Side-chain swaps in a minibinder against an actinomycete carboxymuconolactone decarboxylase-like domain-containing protein

Target sequence: MKTGRTKMRIANPIMSVPGAMKALLDLSAAAGKTGLDKDYVELICLRVSIMNGCGACIDYHTKLLREAKVADEKVYAVAGWRDVPYYSDAEKAGFALAEQVTQVHVSDEVWDEAARHYNEEQLAGLMIAIGAINLWNRMNVGTQQKVA

Starting binder sequence: DDDDDDDDDEERRRRLIREIRAILESMSEAKFRSFIDAFSGDGDEFKTIEDFIKYLEEHRPFFLFLVLRNLKKSV

Predicted complex (target, then binder):
């Protein structure tokens, strides 16, 4: 069985456009100053990466979560967050928002529930973080990045 | 149990910064400028390695890890 293409379409896409790497880091840094819990943001990134099938991103975020000593259950169950007791109501609200933003359709019900748990600045930061991980996922998947 | 006070983030940040600094210090000036140009769009954005390190210190370990991975690809 062939493993698919053996060559990435662009070896290092984020560094192939001068300034793109810094721009993405600066954007993420701004979102991080909204008081969102950093480990939770990593869990959101993992959930979205699983939705978009980005193996490189799944590997990155899983390793970071494990190094941060986030409970194993919270890491491995993130795709099934609805059906497990490992997340708070606030965390579940943010996962629901992240899924709908990724699908480019956010219902009033999901938005209103997130707004019960996060203030406007935090919600804006969350939206930026979700958008950024989707950008990373699409860039890596589209250029066929491989886990080394 | 509420005793999960974990300062690994600070230790991880320091470790990542140390690795990044070591690679940067092993580079020629021309190679450093080329990396900074690709990273920021302006090879003179950061006058010294220390200026770049100060910029990186404001970022989460995830982004430091990404910078490190890209530095390793450059050497």
């Amino acid at each position: 069985m062939k493993t698919g293409r053996t060559k990435m379409r662009i070896a290092n896409p984020i560094m192939s456009v001068p300034g793109a790497m810094k721009a993405l880091l600066d954007l993420s840094a701004a979102a991080g100053k909204t008081g969102l819990d950093k480990d939770y943001v990593e869990l959101i990134c993992l959930r979205v990466s699983i939705m978009n099938g980005c193996g490189a991103c799944i590997d990155y975020h899983t390793k970071l979560l494990r190094e941060a000593k986030v409970a194993d259950e919270k890491v491995y169950a993130v795709a099934g967050w609805r059906d497990v007791p490992y997340y708070s109501d606030a965390e579940k609200a943010g996962f629901a928002l992240a899924e709908q933003v990724t699908q480019v359709h956010v219902s009033d019900e999901v938005w209103d529930e997130a707004a019960r748990h996060y203030n406007e600045e935090q919600l804006a930061g969350l939206m930026i973080a979700i958008g950024a991980i989707n950008l990373w996922n699409r860039m890596n998947v589209g250029t066929q990045q491989k886990v080394a | 149990d509420d005793d999960d006070d974990d300062d690994d983030d600070e230790e991880r940040r320091r470790r990542l910064i140390r690795e990044i600094r070591a690679i940067l210090e092993s580079m020629s000036e021309a190679k450093f400028r080329s990396f900074i140009d690709a990273f920021s769009g302006d090879g003179d954005e950061f006058k010294t390695i220390e200026d770049f390190i100060k910029y990186l210190e404001e970022h989460r370990p995830f982004f430091l890890f990404l910078v490190l991975r890209n530095l390793k690809k450059s050497v």

All structures and effects were computed rather than measured, with outcomes obtained by comparing predicted interfaces.

(1) Predicted affinity following the binder swaps Arg15 to Ala, Ser40 to Asp, Glu58 to Met and Leu66 to Glu turned out lower, so the starting sequence remained the working design. In helix 4, Leu66 had lain against target Tyr60 and Trp136. Glutamate kept only Trp136, and its charge probably suited this aromatic patch poorly. Asp40 also drew back from target Lys22, while positions 15 and 58 made no lasting contact.

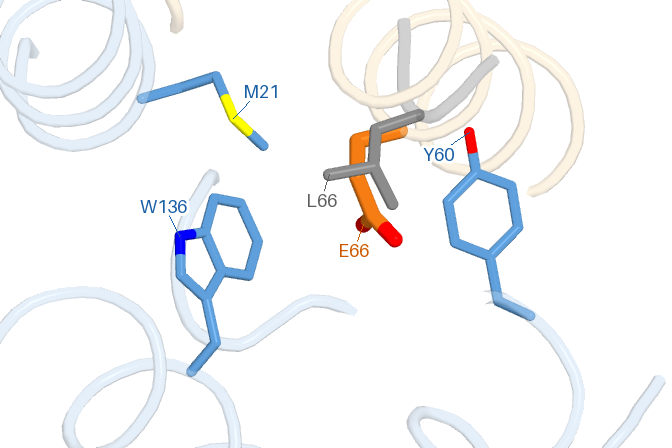
Binder Leu66 to Glu near target Met21, Tyr60 and Trp136, with the old side chain gray, the new one orange and target residues blue. The close-ups each come from a single predicted structure, whose polar contacts are dashed; the text counts only contacts that most of the models share.

(2) Carrying Arg12 to Gln, Asp37 to Gln and Tyr55 to Phe, the variant was predicted to bind more weakly than the working design. Phe55, in helix 3, still rested on target Lys22 and Asp26 but lacked the hydroxyl that had hydrogen-bonded to Asp26. Gln12 reduced a salt bridge with target Glu67 to a hydrogen bond. Either loss could have mattered; position 37 stayed peripheral.

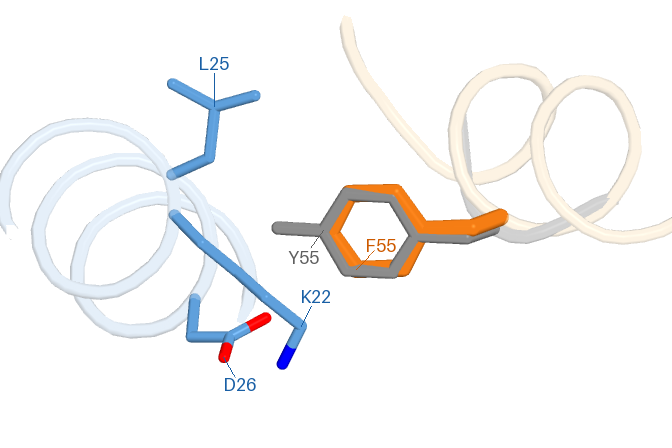
Binder Tyr55 to Phe beside target Lys22, Leu25 and Asp26.

(3) Arg12 to Ser, Asp37 to Tyr, Phe63 to Asn and Lys73 to Pro were together predicted to raise affinity, and this variant became the working design. Tyr37, in helix 2, settled against target Pro18, a natural partner for an aromatic ring. Asn63, in helix 4, retained contact with target Leu25 and added hydrogen bonds to its backbone and to Ser28. Ser12 gave up the salt bridge to target Glu67, but binder Arg15 formed one. Pro73 made no lasting contact.

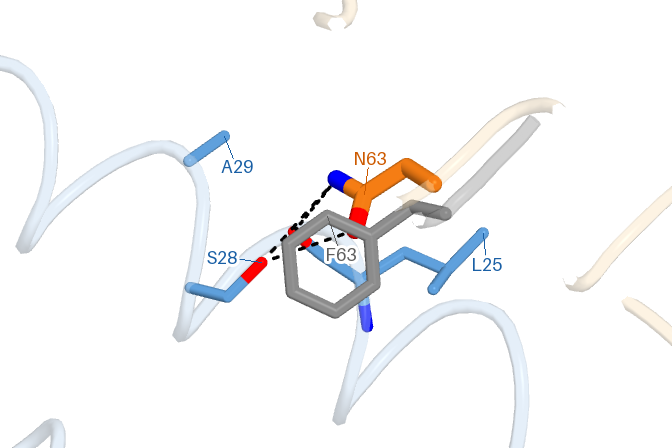
Binder Phe63 to Asn beside target Leu25, Ser28 and Ala29.

(4) Modelled affinity following Phe46 to Trp, Leu66 to Ala and Asn70 to Gln was essentially unchanged, and the working design was kept. Trp46 preserved the loop's aromatic contact with target Lys22. Ala66 only grazed target Trp136, while Gln70 exchanged a hydrogen bond with target Asn12 for contact with Met21. Losses and gains may have balanced.

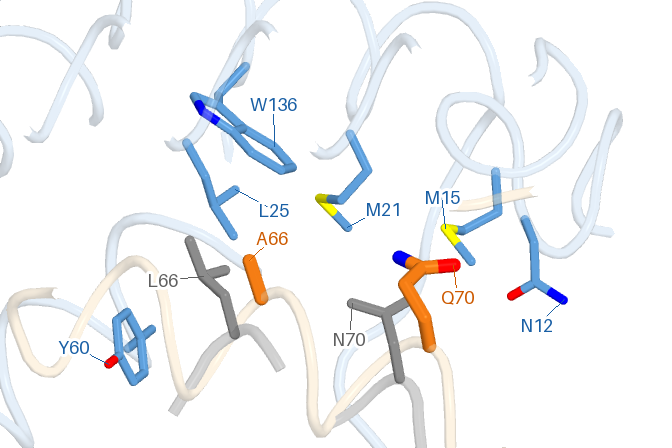
Binder Asn70 to Gln and Leu66 to Ala near target Asn12, Met15, Met21 and Trp136.

(5) With Asp8 to Tyr, Phe46 to His and Asn63 to Met, the variant was predicted to be a much weaker binder. His46 lost target Lys22, suggesting that the smaller, more polar ring covered the lysine's hydrocarbon stem poorly. Met63 still touched target Leu25 but formed neither hydrogen bond. New contacts from Tyr8 to target Glu67 and Lys69 did not compensate.

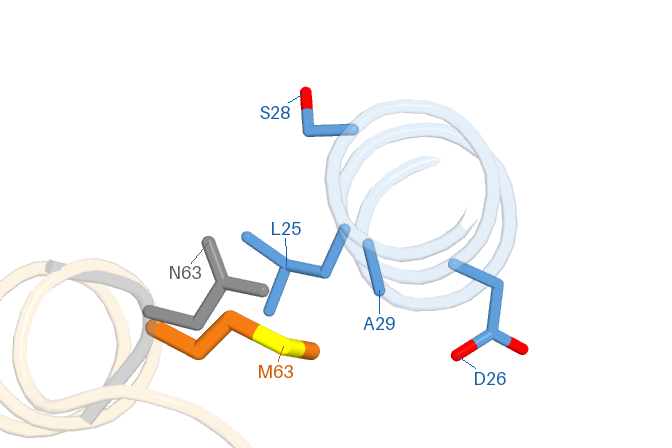
Binder Asn63 to Met beside target Leu25 and Ser28.

(6) Asp9 to Ser, Arg15 to Asn and Tyr55 to Arg were predicted to lower affinity sharply. Arg55 formed a salt bridge with target Asp26 but brought positive charge close to Lys22, where the tyrosine ring had lain, and binder Phe46 also lost that lysine. In helix 1, Ser9 and Asn15 gave up salt bridges to target Lys38 and Glu67, respectively.

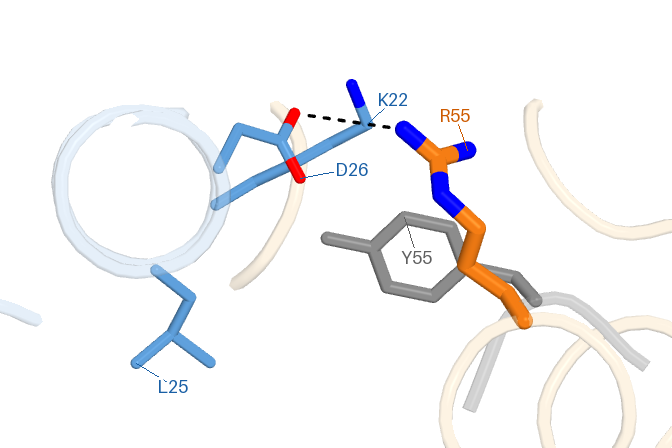
Binder Tyr55 to Arg beside target Lys22 and Asp26.

(7) Computed affinity following Glu45 to Arg, Tyr55 to Phe, Val67 to Pro and Arg69 to Glu came out lower. Arg45 set a like charge beside target Lys22, and Phe55 again forfeited the hydrogen bond to target Asp26. Pro67 reached target Trp136 but may have strained helix 4, and Glu69 made no lasting contact. The binder also shifted on the target, obscuring individual effects.

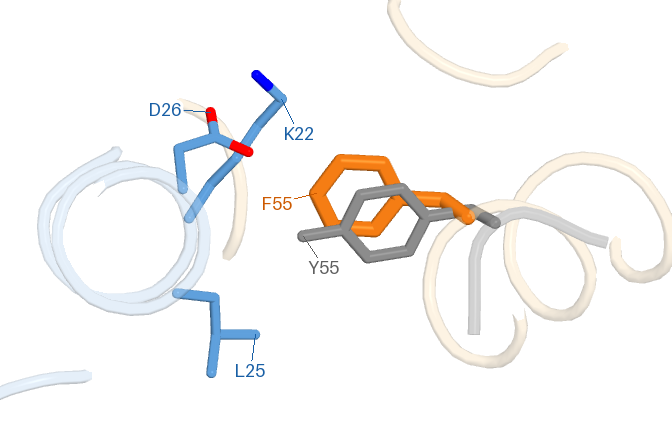
Binder Tyr55 to Phe near target Lys22, Leu25 and Asp26.

(8) Carrying Phe35 to Pro, Tyr37 to Glu, Asn63 to Leu and Leu66 to Tyr, the variant was modelled as far weaker than the working design. Pro35 and Glu37 largely withdrew from target Met15 and Pro18, stripping nonpolar contact from helix 2, which proline may also have distorted. Leu63 replaced hydrogen bonds with packing on target Leu25 and Ser28. Tyr66 reached target Tyr60 as well as Trp136, without rescuing the variant.

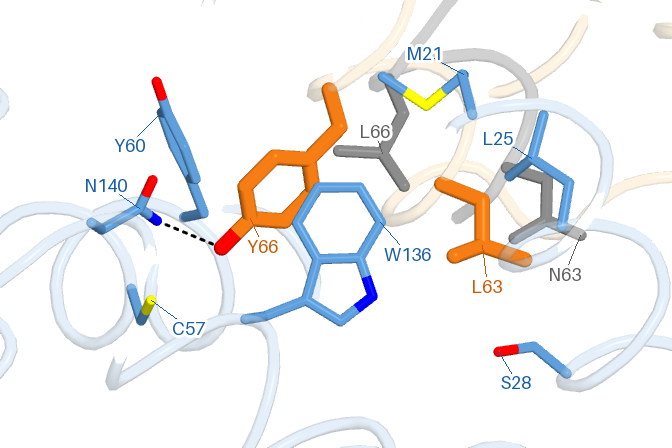
Binder Leu66 to Tyr and Asn63 to Leu near target Leu25, Ser28, Tyr60 and Trp136.

(9) Ser12 to Arg, Arg60 to Asp and Phe65 to Ala were predicted to increase affinity, and all were carried into the working design. Asp60, in the loop before helix 4, kept contact with target Lys38 and presumably suited its charge better. Ala65 released target Tyr60 but retained Leu64, and Arg12 lay against target Ala68. Binder Phe62 gained target Asp39 and Ala68, and binder Leu66 gained target Met21, perhaps because less bulk let helix 4 seat more closely.

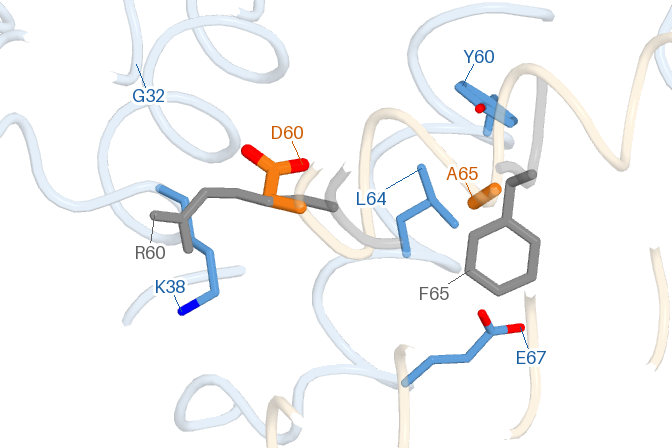
Binder Arg60 to Asp and Phe65 to Ala near target Lys38, Tyr60 and Leu64.

(10) Predicted affinity fell following Tyr55 to Ser, Glu58 to Tyr, Phe62 to Asp and Val75 to Arg. Phe62 had nestled among target Lys38, Asp39, Glu42, Leu64 and Ala68. Aspartate kept only the Leu64 packing and placed negative charge near Glu42, a likely repulsion. Ser55 and Arg75 lost their contacts, and Tyr58 reaching target Ala29 and Lys33 was not enough.

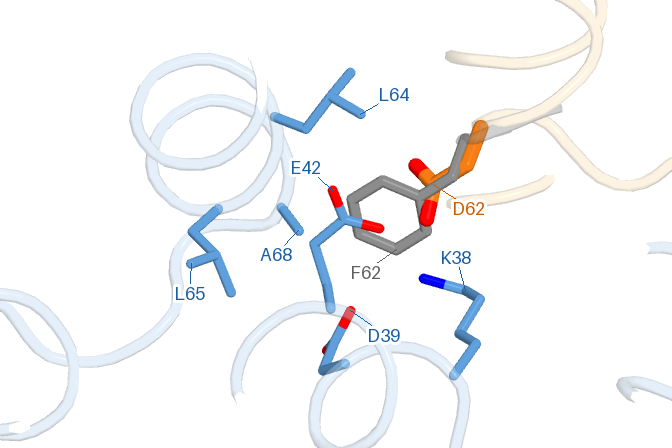
Binder Phe62 to Asp among target Lys38, Asp39, Glu42, Leu64 and Ala68.

(11) Bearing Asp9 to Ser, Phe46 to Leu and Asp60 to Phe, the variant was a weaker binder in the prediction. Leu46 still touched target Lys22, and Phe60 lay against target Gly32 and Lys38. However, two acidic groups near Lys38 were gone, along with the Asp9 salt bridge. Binder Phe62 also slipped off target Lys38 and Asp39, which may have added to the cost.

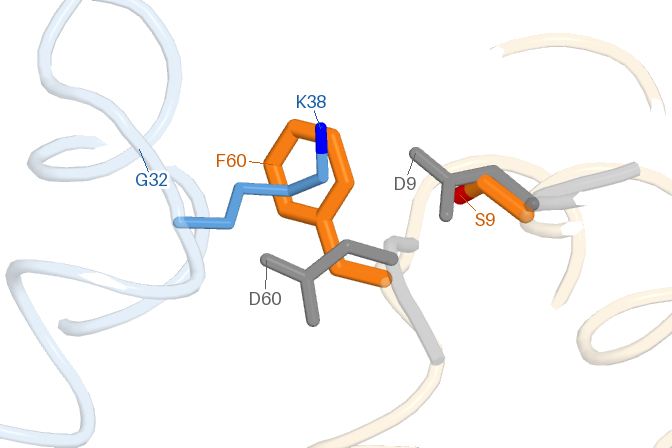
Binder Asp60 to Phe and Asp9 to Ser near target Gly32 and Lys38.

(12) Asp9 to Glu, Arg12 to Ile, Phe39 to Tyr and Asn63 to Glu were predicted to reduce affinity. Tyr39, in helix 2, reproduced the phenylalanine's contacts with target Met21, Lys22 and Leu25, although its hydroxyl may have suited that largely nonpolar site poorly. Glu9 lost the salt bridge to target Lys38, Ile12 moved to target Glu67, and Glu63 reached target Ala29. Binder Phe62 lost much of its packing, but no single cause stood out.

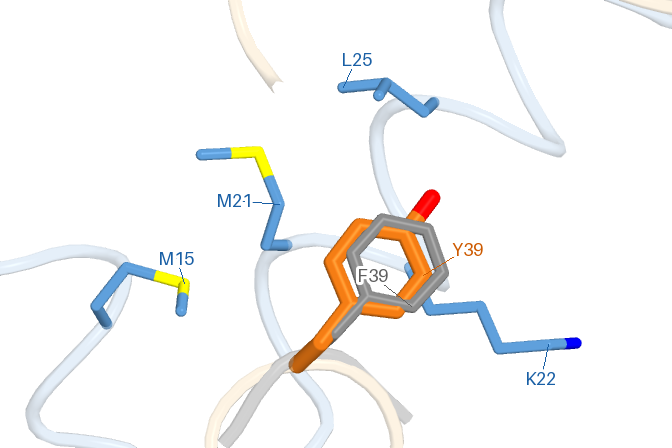
Binder Phe39 to Tyr beside target Met21, Lys22 and Leu25.

(13) Modelled affinity following Arg12 to Pro, Phe35 to Leu, Asn63 to Pro and Asn70 to Arg was about the same, and the swaps were not retained. The binder settled in a different position. Arg70 hydrogen-bonded to target Gln145 and the backbones of Ala11 and Lys146, while Pro63 met target Met21 and Trp136 and Pro12 met target Glu67. Looser contact between Leu35 and target Met15, and losses around target Lys38, may have offset these gains.

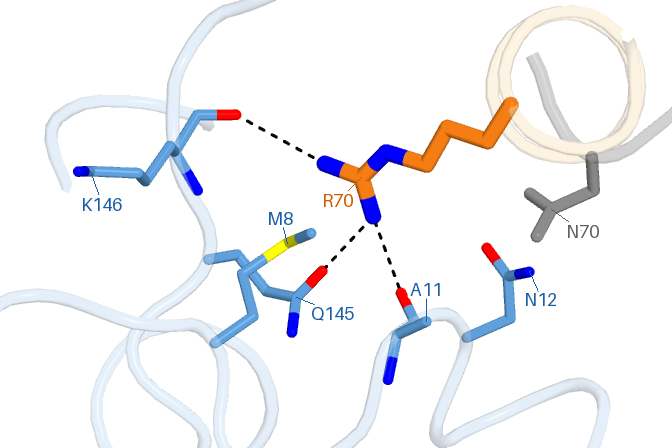
Binder Asn70 to Arg near target Ala11, Gln145 and Lys146, with the old binder superimposed on the new pose.

(14) Carrying Gly41 to Pro, Leu66 to Phe and Asn70 to Ser, the variant was predicted to bind far more weakly. Phe66 traded target Met21 for packing on Tyr60, and the short Ser70 scarcely reached target Asn12 or Met15. Pro41 touched target Pro18 and Gly19 but may have constrained its loop, since nearby binder Phe39 lost its backbone hydrogen bond to target Lys22.

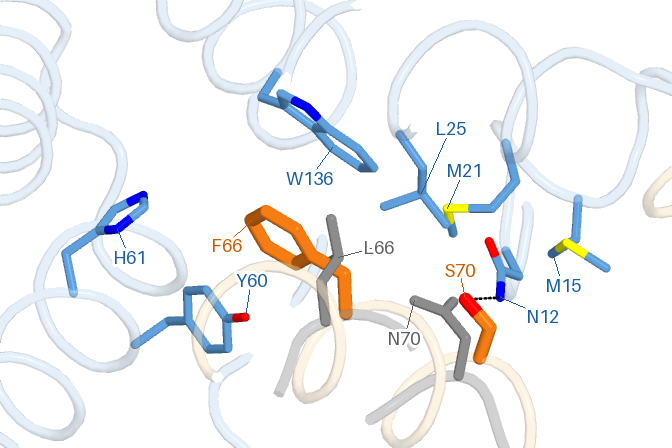
Binder Leu66 to Phe and Asn70 to Ser near target Asn12, Met15, Met21 and Tyr60.

(15) Asp9 to Tyr, Asp51 to Glu and Asn70 to Ile were predicted to leave affinity intact, and the working design stood. Ile70 gave up the hydrogen bond to target Asn12 but lay against Met15 and Met21, suitable partners for a branched nonpolar side chain. That may have balanced the salt bridge to target Lys38 lost with Tyr9. Position 51 stayed outside the interface.

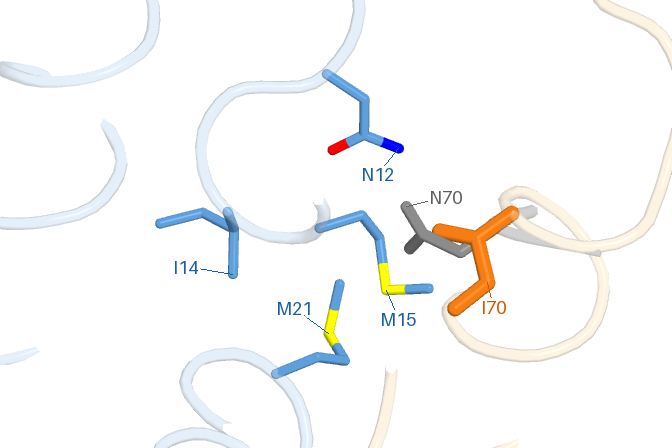
Binder Asn70 to Ile beside target Asn12, Met15 and Met21.

(16) Computed affinity following Arg12 to Met, Phe39 to Leu, Tyr55 to Pro and Leu66 to Gln turned out much lower. Leu39 gained target Met15 but lost Leu25, Pro55 abandoned target Lys22 and Asp26, and Gln66 kept only target Trp136. Several central contacts thus weakened together, probably outweighing the added contact between Met12 and target Glu67.

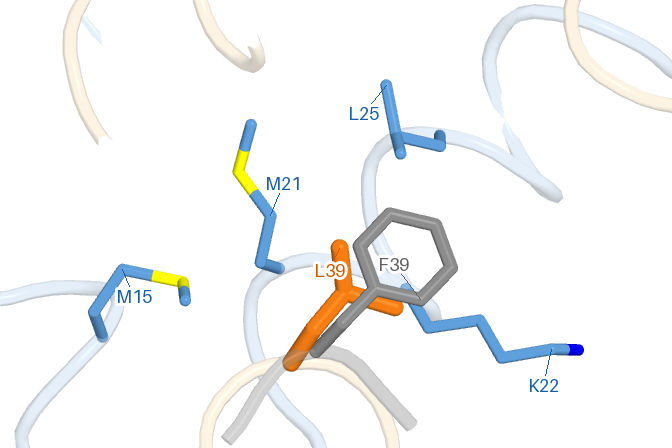
Binder Phe39 to Leu near target Met15, Met21, Lys22 and Leu25.

(17) With Phe39 to Gln, Asp60 to Glu and Phe62 to Trp, the variant was modelled as a far weaker binder. Gln39 kept its backbone hydrogen bond but no longer packed against target Lys22 or Leu25. The larger Trp62 lost target Asp39 and Ala68, suggesting a poorer fit. A new salt bridge from Glu60 to target Lys38 did not make up the difference.

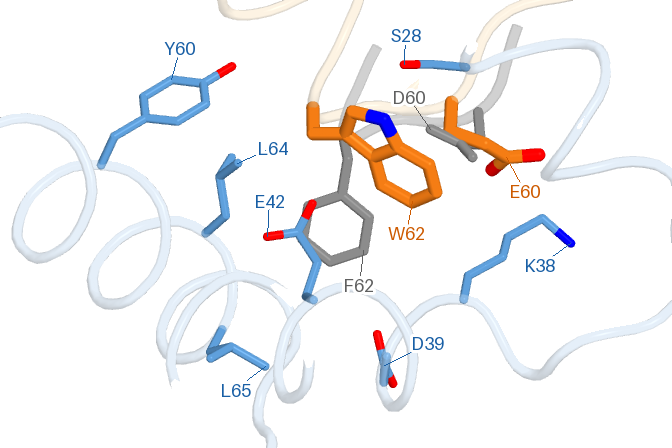
Binder Phe62 to Trp and Asp60 to Glu near target Lys38, Asp39, Glu42 and Leu64.

(18) His59 to Phe, Asn70 to Ile and Pro73 to Lys were predicted to raise affinity, giving a new working design. Phe59 extended the loop's contact from target Leu25 to Ala29, and Ile70 covered target Ile14, Met15 and Met21. Restored near the end of helix 4, Lys73 lay against target Asn12 and hydrogen-bonded to Gln145 and the Ala11 backbone. Broader nonpolar packing with polar bonds at its rim plausibly explained the gain, although binder Asn63 lost its bond to target Ser28.

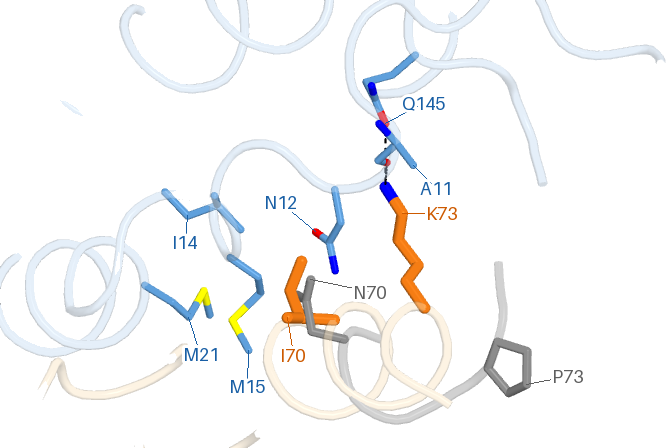
Binder Asn70 to Ile and Pro73 to Lys near target Ala11, Ile14, Met15, Met21 and Gln145.

(19) Predicted affinity following Asp2 to Gly, Asp4 to Leu and Asn63 to Leu was essentially unchanged, and the working design was retained. Positions 2 and 4 made no lasting contact. Leu63 spread from target Leu25 onto Ser28 and Ala29, and because asparagine no longer formed hydrogen bonds here, there was apparently little to lose.

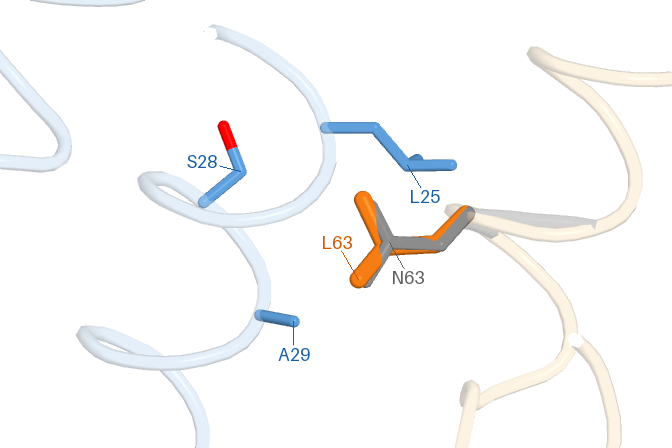
Binder Asn63 to Leu beside target Leu25, Ser28 and Ala29.

The best design was variant 18, which combined the swaps of variants 3, 9 and 18. It had a confidently modelled interface and was predicted to bind far better than the starting binder.

Final binder sequence: DDDDDDDDDEERRRRLIREIRAILESMSEAKFRSFIYAFSGDGDEFKTIEDFIKYLEEFDPFNLALVLRILKKSV

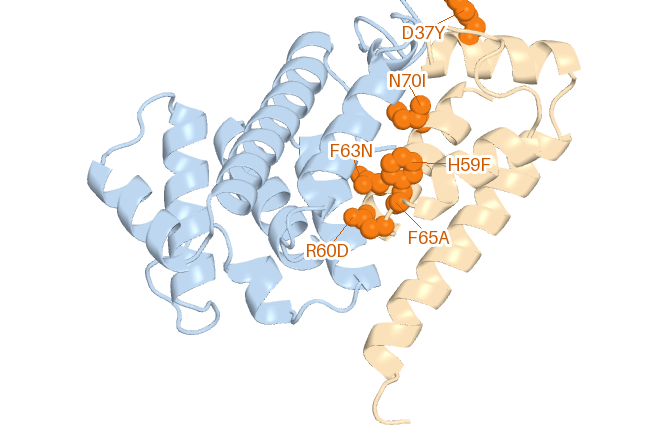
The final complex, with the target pale blue, the binder pale orange and side chains that differ from the start as orange spheres.

Because swaps always came in groups, preferences at single positions remained inferences. The predictions favored nonpolar cover for target Ile14, Met15, Pro18, Met21, Leu25 and Ala29, supplied by binder Phe35, Tyr37, Phe39, Phe59 and Ile70. They also favored Phe62 between target Lys38 and Leu64, a small residue at binder position 65, and Leu66 against target Trp136. Every variant replacing binder Phe39, Tyr55 or Phe62 fared worse, with Tyr55 offering both a ring for target Lys22 and a hydroxyl for Asp26.

Around this core, the models preferred acidic binder residues at 9 and 60 near target Lys38, Glu45 and a large aromatic at 46 beside target Lys22, and Lys73 reaching target Ala11 and Gln145. Binder positions 12 and 63 were more accommodating. The predictions argued against positive charge beside target Lys22, negative charge beside target Glu42, and polar or aromatic replacements for binder Leu66.